Substitutions in a minibinder against a KaiC-like protein

Our target, a KaiC-like domain-containing protein from a Candidatus Woesearchaeota archaeon, is represented by this sequence: MNIRQELAENQTVLLLLPGTEYNRAIVDTAKSLRGKKICYITLNRTYQSLQQLFAKHNAQLKDTTYVDVITLAIKKPDESPKNVHFFSPKELAGAFAHIGSLLTKNYDYLVFDSLTNLFSYKDTEDVEAYIFILINKIRQTKTKAVLYALDEQETLIPRCCMYVDKTTHYAP

We start from this 63-residue minibinder: MSEKELQKLVDEIIKLIAKKIIEKAGGDNEKEGELYQQYHAQLRAAKRKNPAALKAFKAQLEQ

Computed backbone of the complex, before any changes:
């Protein structure tokens, strides 16, 4: 699989990841997109955990803005870097509004990591509404977006397929 | 169980997960991420199953 080619042909890609391939998949994606201006939305790993993983695999992202929607669910952040925006997952509306604001800044790529994590906090209908709004805002820009989904058996994942340009499975 | 009662139970479980992560990770950021993934996958699985599964998971976290 070549995620850069998928995003060249499709503005929005839903990428289905088996949980056992998650770390490999996000490293592969980071390697493919490095050197570009990225907006990284993280709900499955803290910003710090992502940076450690990417550093271990020579996949560091340098021109990247992070929206971290997980650290505040665990602890107060150890540091407050200017390129990281922290939100509690209790404040999803605020997080999504901020992502919409960031999209005016002309990112090359957006990574949404992951749709599945939203189900810890919200019901199916609420998650669908958030994703629909996000996809529509992305379409008003030139930004290319990959959205991860774990657990292919989730009933919402088939519904989200209707909003993206392409749904595909991760292949190493 | 009503939807409001179910959401209250889920919110309680999320708080317990956060406490358990802090206890077990000891400040290790990589371990925090792994525990978050593991506990939240269990939460989502229990949510898909039934309220009894959520109550059982809550009890497990309280140990």
């Amino acid at each position: 699989m070549n995620i850069r080619q998928e995003l060249a042909e499709n503005q929005t890609v839903l990428l289905l990841l088996p949980g056992t391939e998650y770390n490999r998949a996000i490293v592969d994606t980071a390697k493919s997109l490095r050197g570009k201006k990225i907006c990284y939305i993280t709900l499955n790993r803290t910003y710090q955990s992502l940076q450690q993983l990417f550093a271990k695999h020579n996949a560091q992202l340098k021109d990247t803005t992070y929206v971290d929607v997980i650290t505040l669910a665990i602890k107060k952040p150890d540091e407050s870097p200017k390129n990281v925006h922290f939100f509690s997952p209790k404040e999803l509306a605020g997080a999504f509004a901020h992502i919409g604001s960031l999209l005016t800044k002309n990112y090359d790529y957006l990574v949404f990591d992951s749709l599945t994590n939203l189900f810890s906090y919200k019901d199916t209908e609420d998650v669908e509404a958030y994703i629909f709004i996000l996809i529509n805002k992305i379409r008003q820009t030139k930004t290319k977006a990959v959205l991860y989904a774990l657990d292919e058996q989730e009933t919402l994942i088939p519904r989200c397929c209707m909003y993206v340009d392409k749904t595909t499975h991760y292949a190493p | 169980m009503s939807e409001k009662e179910l959401q209250k139970l889920v919110d309680e479980i999320i708080k317990l997960i956060a406490k358990k992560i802090i206890e077990k990770a000891g400040g290790d950021n990589e371990k925090e991420g792994e525990l978050y993934q593991q506990y939240h996958a269990q939460l989502r699985a229990a949510k898909r199953k039934n309220p009894a599964a959520l109550k059982a998971f809550k009890a497990q976290l309280e140990q």

In the starting model, the binder's second helix runs across a site that includes the target's hydrophobic I70 and I74, its charged K75, and its stretch from T116 to Y121. The binder's first helix adds contacts with target I74 and Y121. All the structures and effects we discuss are computed, and none has been confirmed by experiment. We compare each mutant with the incumbent, the best design up to that point.

We begin with Y36F, in the second helix, which is predicted to strengthen binding. The tyrosine rests against target I70 and I74 and hydrogen bonds to target Y121. Phenylalanine keeps the hydrophobic contacts and gives up that bond, while binder N29 loses its bond to target Q48. Perhaps the hydroxyl costs more to bury than it repays. This mutant becomes the incumbent.

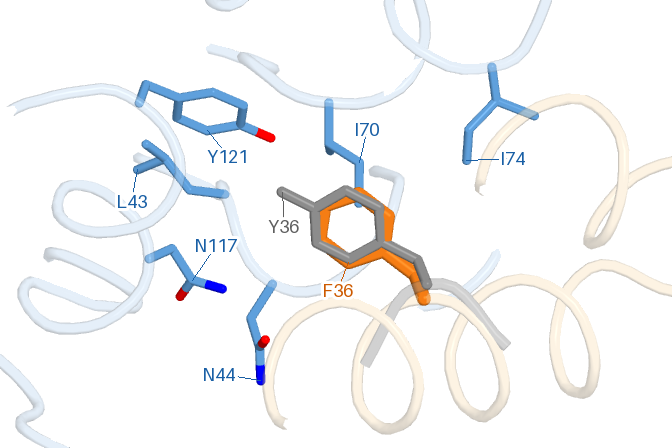
Y36F is shown with the old side chain in gray, the new one in orange, and target residues including I70, I74 and Y121 in blue. Here and below, any dashes link polar atoms that lie close in one sampled model; a bond that most other predictions lack is treated as absent in the text.

L43N, further along that helix, is predicted to be severely damaging. Leucine lies against target S120, whereas the polar asparagine only grazes it. Binder K47 gains a hydrogen bond to the backbone of target K122, apparently too little to offset the looser fit. We keep leucine.

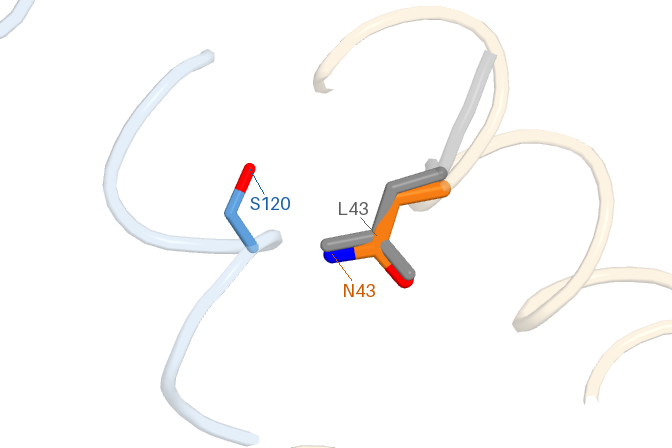
L43N is shown beside target S120.

R44S is predicted to destabilize the complex greatly. This second-helix arginine lies along target T116, F119 and S120, hydrogen bonds to S120, and forms a salt bridge with target E152. Serine has neither its reach nor its charge, and the mutant cannot be placed reliably on the target.

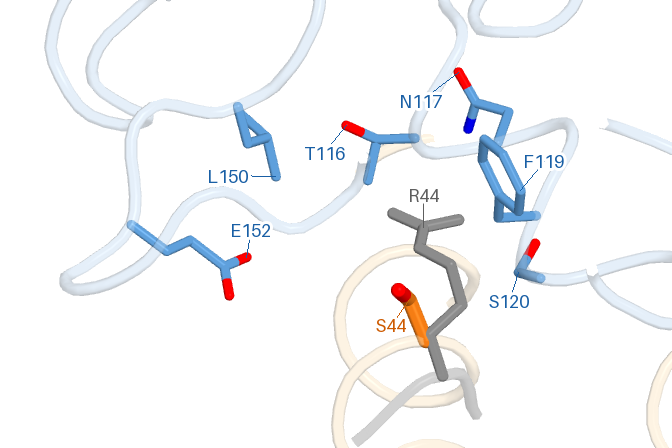
R44S is shown with target T116, F119, S120 and E152.

In the first helix, A18I is predicted to diminish binding sharply. Alanine just brushes target A73 and I74, and with isoleucine there is no trustworthy bound arrangement. A plausible reading is that the gap is too narrow for a branched side chain, however hydrophobic its surroundings.

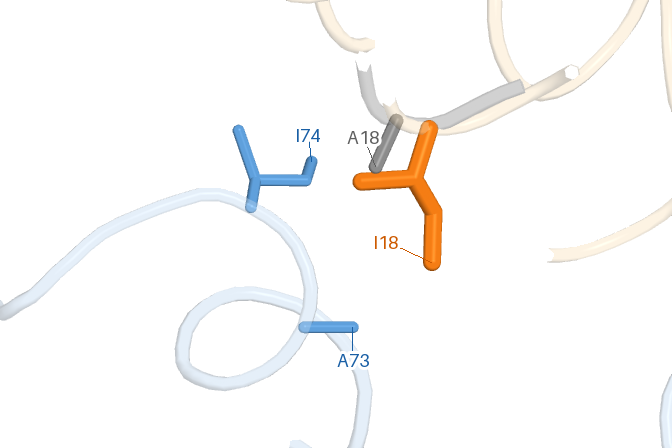
A18I is shown next to target A73 and I74.

H40Y, in the second helix, is predicted to be strongly deleterious. Histidine hydrogen bonds to target S120 and leans on target Y121. Tyrosine touches both but does not make the bond, which suggests that a well-placed ring nitrogen matters more here than extra aromatic surface.

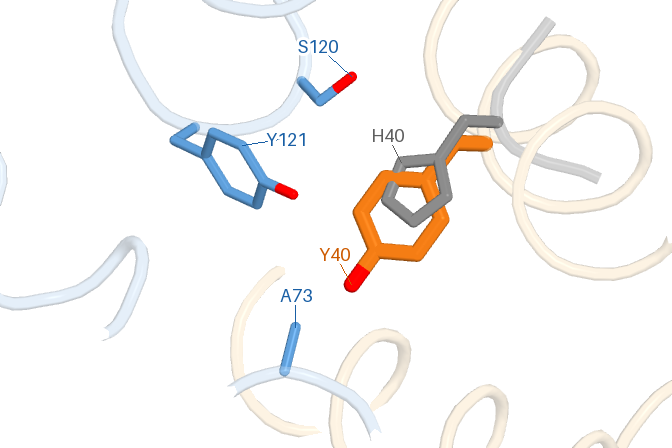
H40Y is shown with target A73, S120 and Y121.

I14Y is predicted to weaken binding substantially. Either side chain reaches from the first helix to target Y121. With tyrosine, new hydrogen bonds appear at binder Q7, N29 and E30, but binder I22 leaves target I74 and binder H40 loses its hold on target S120 and Y121. The larger ring seems to disturb its neighbors' fit.

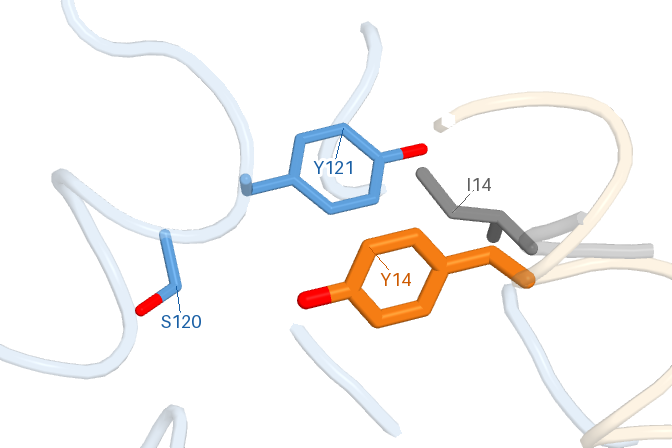
I14Y is shown beside target S120 and Y121.

The double mutant E30D/R44H is predicted to be highly damaging. In the incumbent, E30 of the second helix only skims target R45, S49 and Q52, while binder R44 is closely engaged. The mutant gives no dependable complex to inspect. We may suspect the lost arginine, but this pair alone cannot assign the blame.

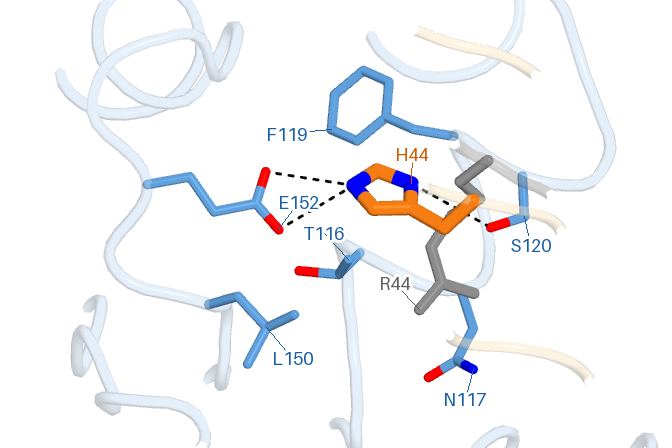
The R44H substitution of E30D/R44H is shown with target T116, F119, S120 and E152.

L43A is predicted to destabilize the complex markedly. Alanine loses the contact with target S120 and finds no lasting replacement, although the backbone of binder E30 gains a hydrogen bond to target Q52. Together with L43N, this suggests that the position needs a nonpolar side chain of sufficient length.

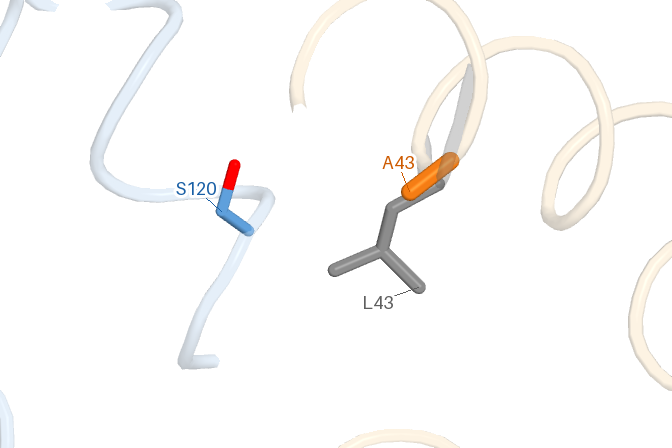
L43A is shown next to target S120.

E3H, near the start of the first helix, is predicted to be neutral. Glutamate sits close to the like charge of target D123, and histidine makes only glancing contact there. Removing that apparent repulsion brings no clear gain, so the incumbent still carries Y36F alone.

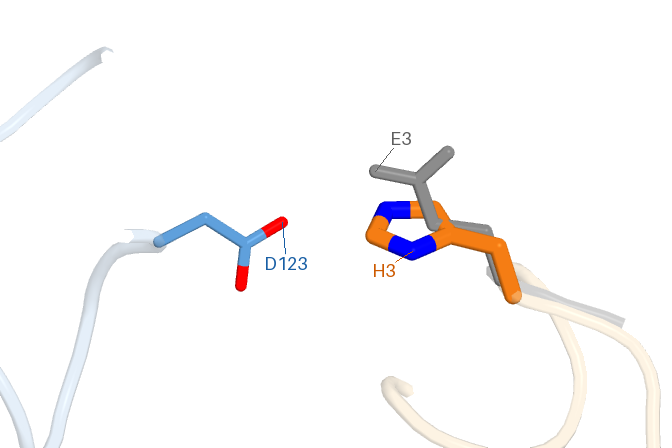
E3H is shown near target D123.

R44H by itself is predicted to diminish binding greatly. Histidine touches target T116 and E152 and hydrogen bonds to target S120 and E152, but the salt bridge and the contact with target F119 are gone. New hydrogen bonds from binder Q7, N29 and Q37 do not compensate. This substitution could therefore suffice to explain E30D/R44H.

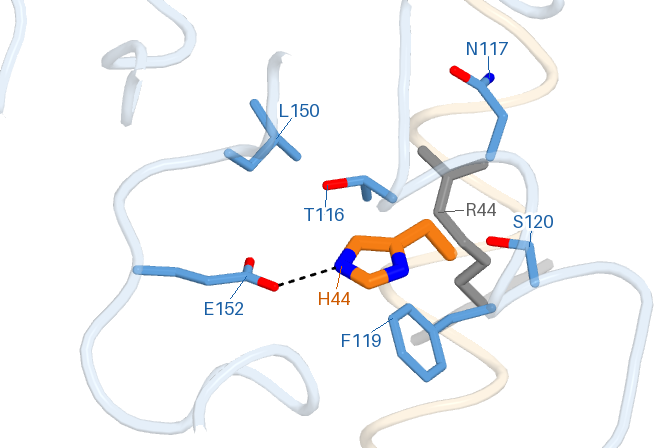
R44H is shown among target T116, F119, S120 and E152.

E32W is predicted to be severely deleterious. This second-helix glutamate lies against target K75 and forms a salt bridge with it. Tryptophan leaves the binder's placement uncertain, so we cannot tell whether the lost charge, the added bulk or both are responsible.

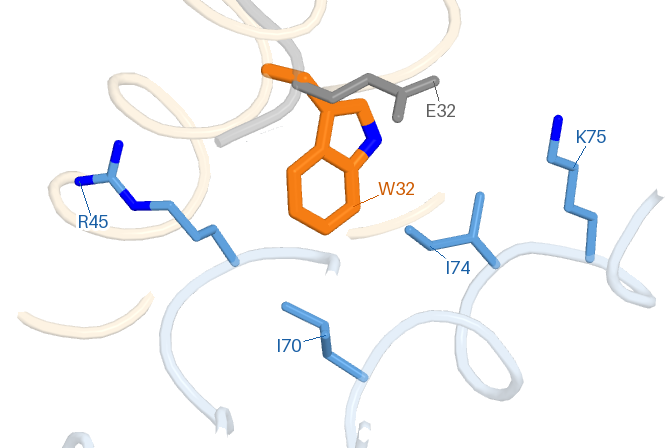
E32W is shown with target R45, I70, I74 and K75.

E30H/F36M is predicted to weaken binding. The backbone of binder H30 hydrogen bonds to target Q52, and methionine retains the contacts with target I70 and I74. Binder E34 also gains a hydrogen bond to target N23 and a salt bridge with target R45. These contacts do not explain the decline, and neither substitution is tested alone.

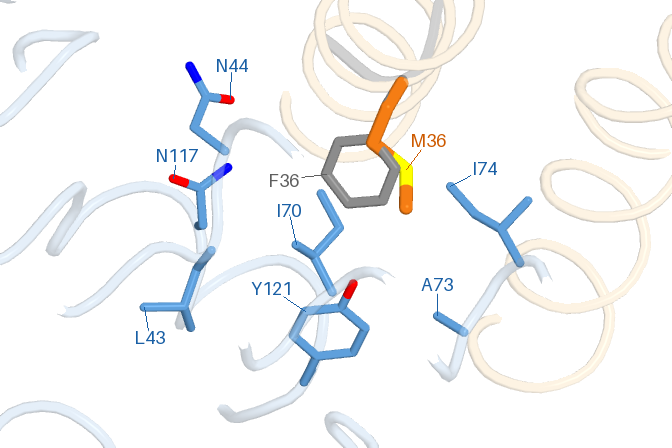
The F36M substitution of E30H/F36M is shown with target I70, A73, I74 and Y121.

F36L/R44K is predicted to destabilize the complex severely, and no reliable bound structure emerges. Leucine stays hydrophobic but removes the ring that meets target I70 and I74. Lysine stays positive but lacks the broad guanidinium group that arginine offers target S120 and E152. Either or both could be responsible, conservative though they look.

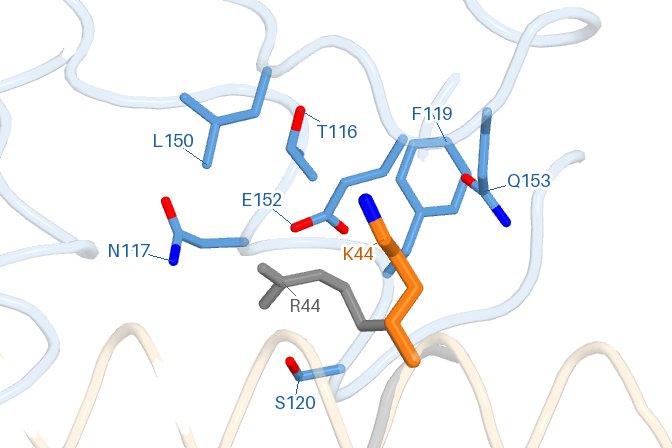
R44K is shown near target T116, F119, S120 and E152, with the F36L/R44K mutant laid onto the earlier design's pose.

E3K/P51A is predicted to be beneficial. Lysine reverses the charge near target D123, though it makes no persistent contact in this model. Binder position 51, in the third helix, has no lasting target contact before or after. Better electrostatics or alanine's preference for helices might help, but the neutral E3H suggests that merely removing the acid is not enough. Both substitutions join Y36F in the incumbent.

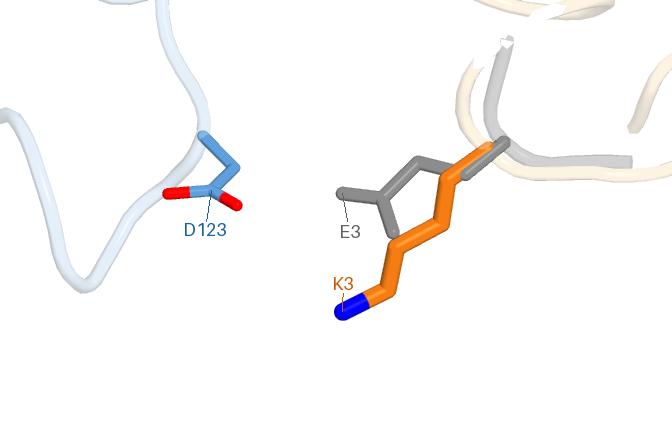
The E3K substitution of E3K/P51A is shown near target D123.

H40F is predicted to weaken binding greatly. Like tyrosine, phenylalanine contacts target S120 and Y121 without histidine's hydrogen bond. Binder Q37 also lets go of target N44, and binder L43 of target S120. Both replacements point toward a need for the smaller, polar ring.

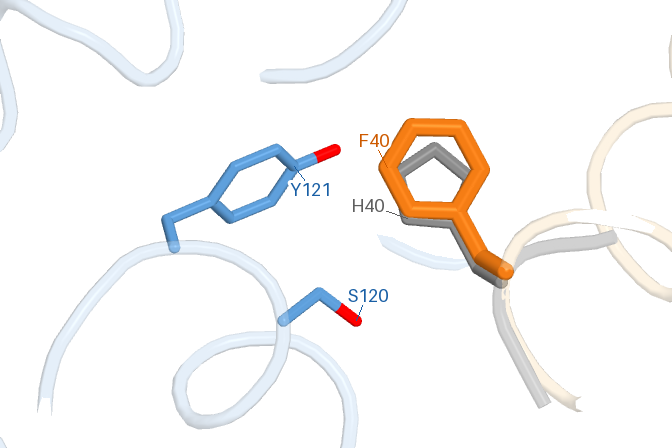
H40F is shown beside target S120 and Y121.

R48Q, at the far end of the second helix, is predicted to be damaging. Arginine only brushes target Q153 and E154, and glutamine keeps a faint contact with Q153. Such light contacts explain little, but a positive charge may be useful near the target's acidic E152 and E154.

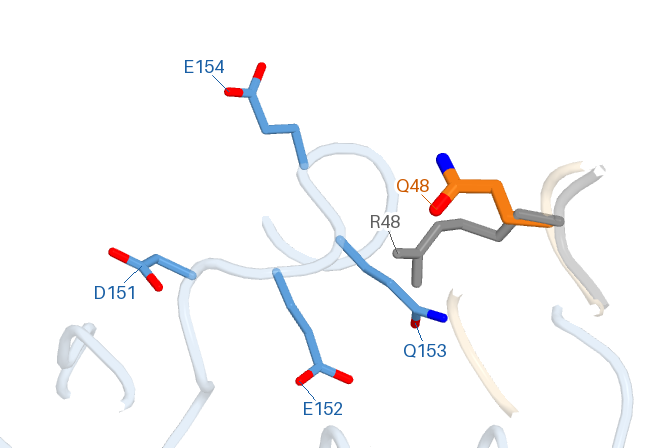
R48Q is shown with target D151, E152, Q153 and E154.

N29P, at the start of the same helix, is predicted to diminish binding steeply. Asparagine hydrogen bonds to target K75, whereas proline meets target Q52 and L53 and makes a backbone hydrogen bond to target R45. The binder appears to shift. Its Q7, D11 and A18 gain contacts, but its I21 and F36 leave target I74, and its E32 loses the salt bridge with target K75.

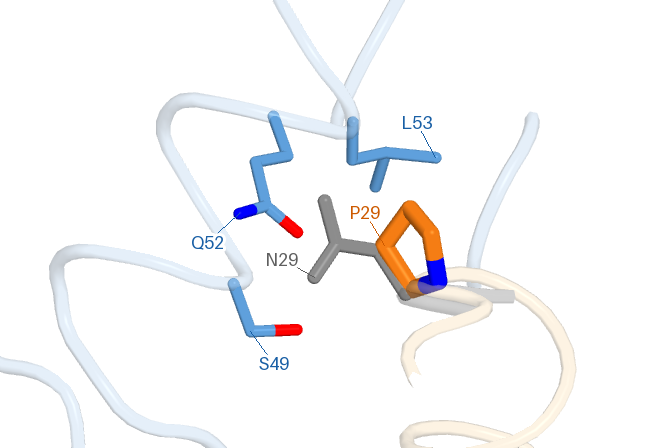
N29P is shown near target S49, Q52 and L53, with the old binder laid onto the new pose.

G33S, also in the second helix, is predicted to boost binding. Glycine makes no lasting contact. Serine nestles against target R45 and hydrogen bonds to target S49 and T46, including the T46 backbone, while binder N29 comes to rest on target Q48. A small hydroxyl-bearing side chain seems to fill an unused polar niche, and we carry it forward.

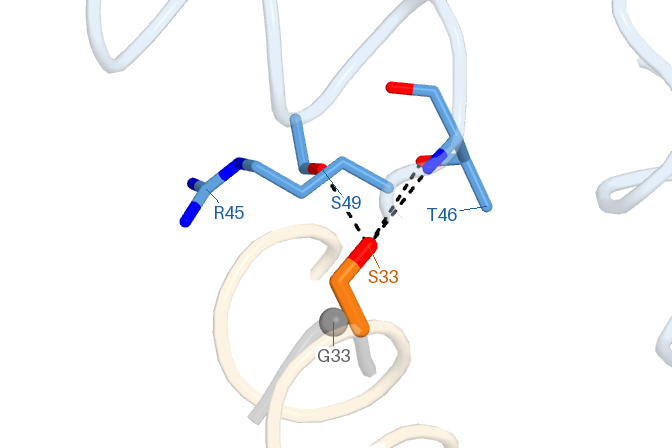
G33S is shown with target R45, T46 and S49.

The best design overall is E3K/G33S/Y36F/P51A, a combination predicted to strengthen binding greatly over the start. Here is its sequence: MSKKELQKLVDEIIKLIAKKIIEKAGGDNEKESELFQQYHAQLRAAKRKNAAALKAFKAQLEQ

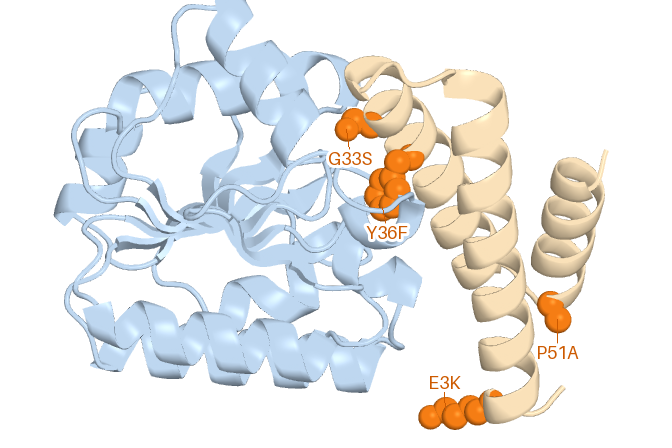
The whole final complex is shown with the target in pale blue, the binder in pale orange, and the side chains of E3K/G33S/Y36F/P51A as orange spheres.

So what does this target want from a binder? In the confidently modelled final complex, the binder's second helix carries most of the interface. At one end, the predictions favor N29 and an acidic E32 facing target K75, with a small hydrogen-bonding serine at 33 for target T46 and S49. In the middle, they favor phenylalanine at 36 against target I70 and I74. Binder I21 and I22 also cover target I74, and binder Q37 bonds to the backbone of target N44, though none of these is varied here.

Around target S120, the predictions favor histidine at binder position 40 for its hydrogen bond, leucine at 43 for its nonpolar reach, and arginine at 44 for its combination of length, hydrogen bonding and charge. Positive residues also appear to suit the edges, where the final model pairs binder K3 with target D123 and binder R48 with target E152, although the benefit of K3 is never separated from that of A51.

The predictions disfavor the bulkier replacements at binder positions 14, 18, 32 and 40, proline at 29, and shorter side chains at 43, 44 and 48. Several of those mutants gain contacts elsewhere and still fare worse, so a new contact looks most useful when it leaves the existing fit around target I74, K75 and S120 intact.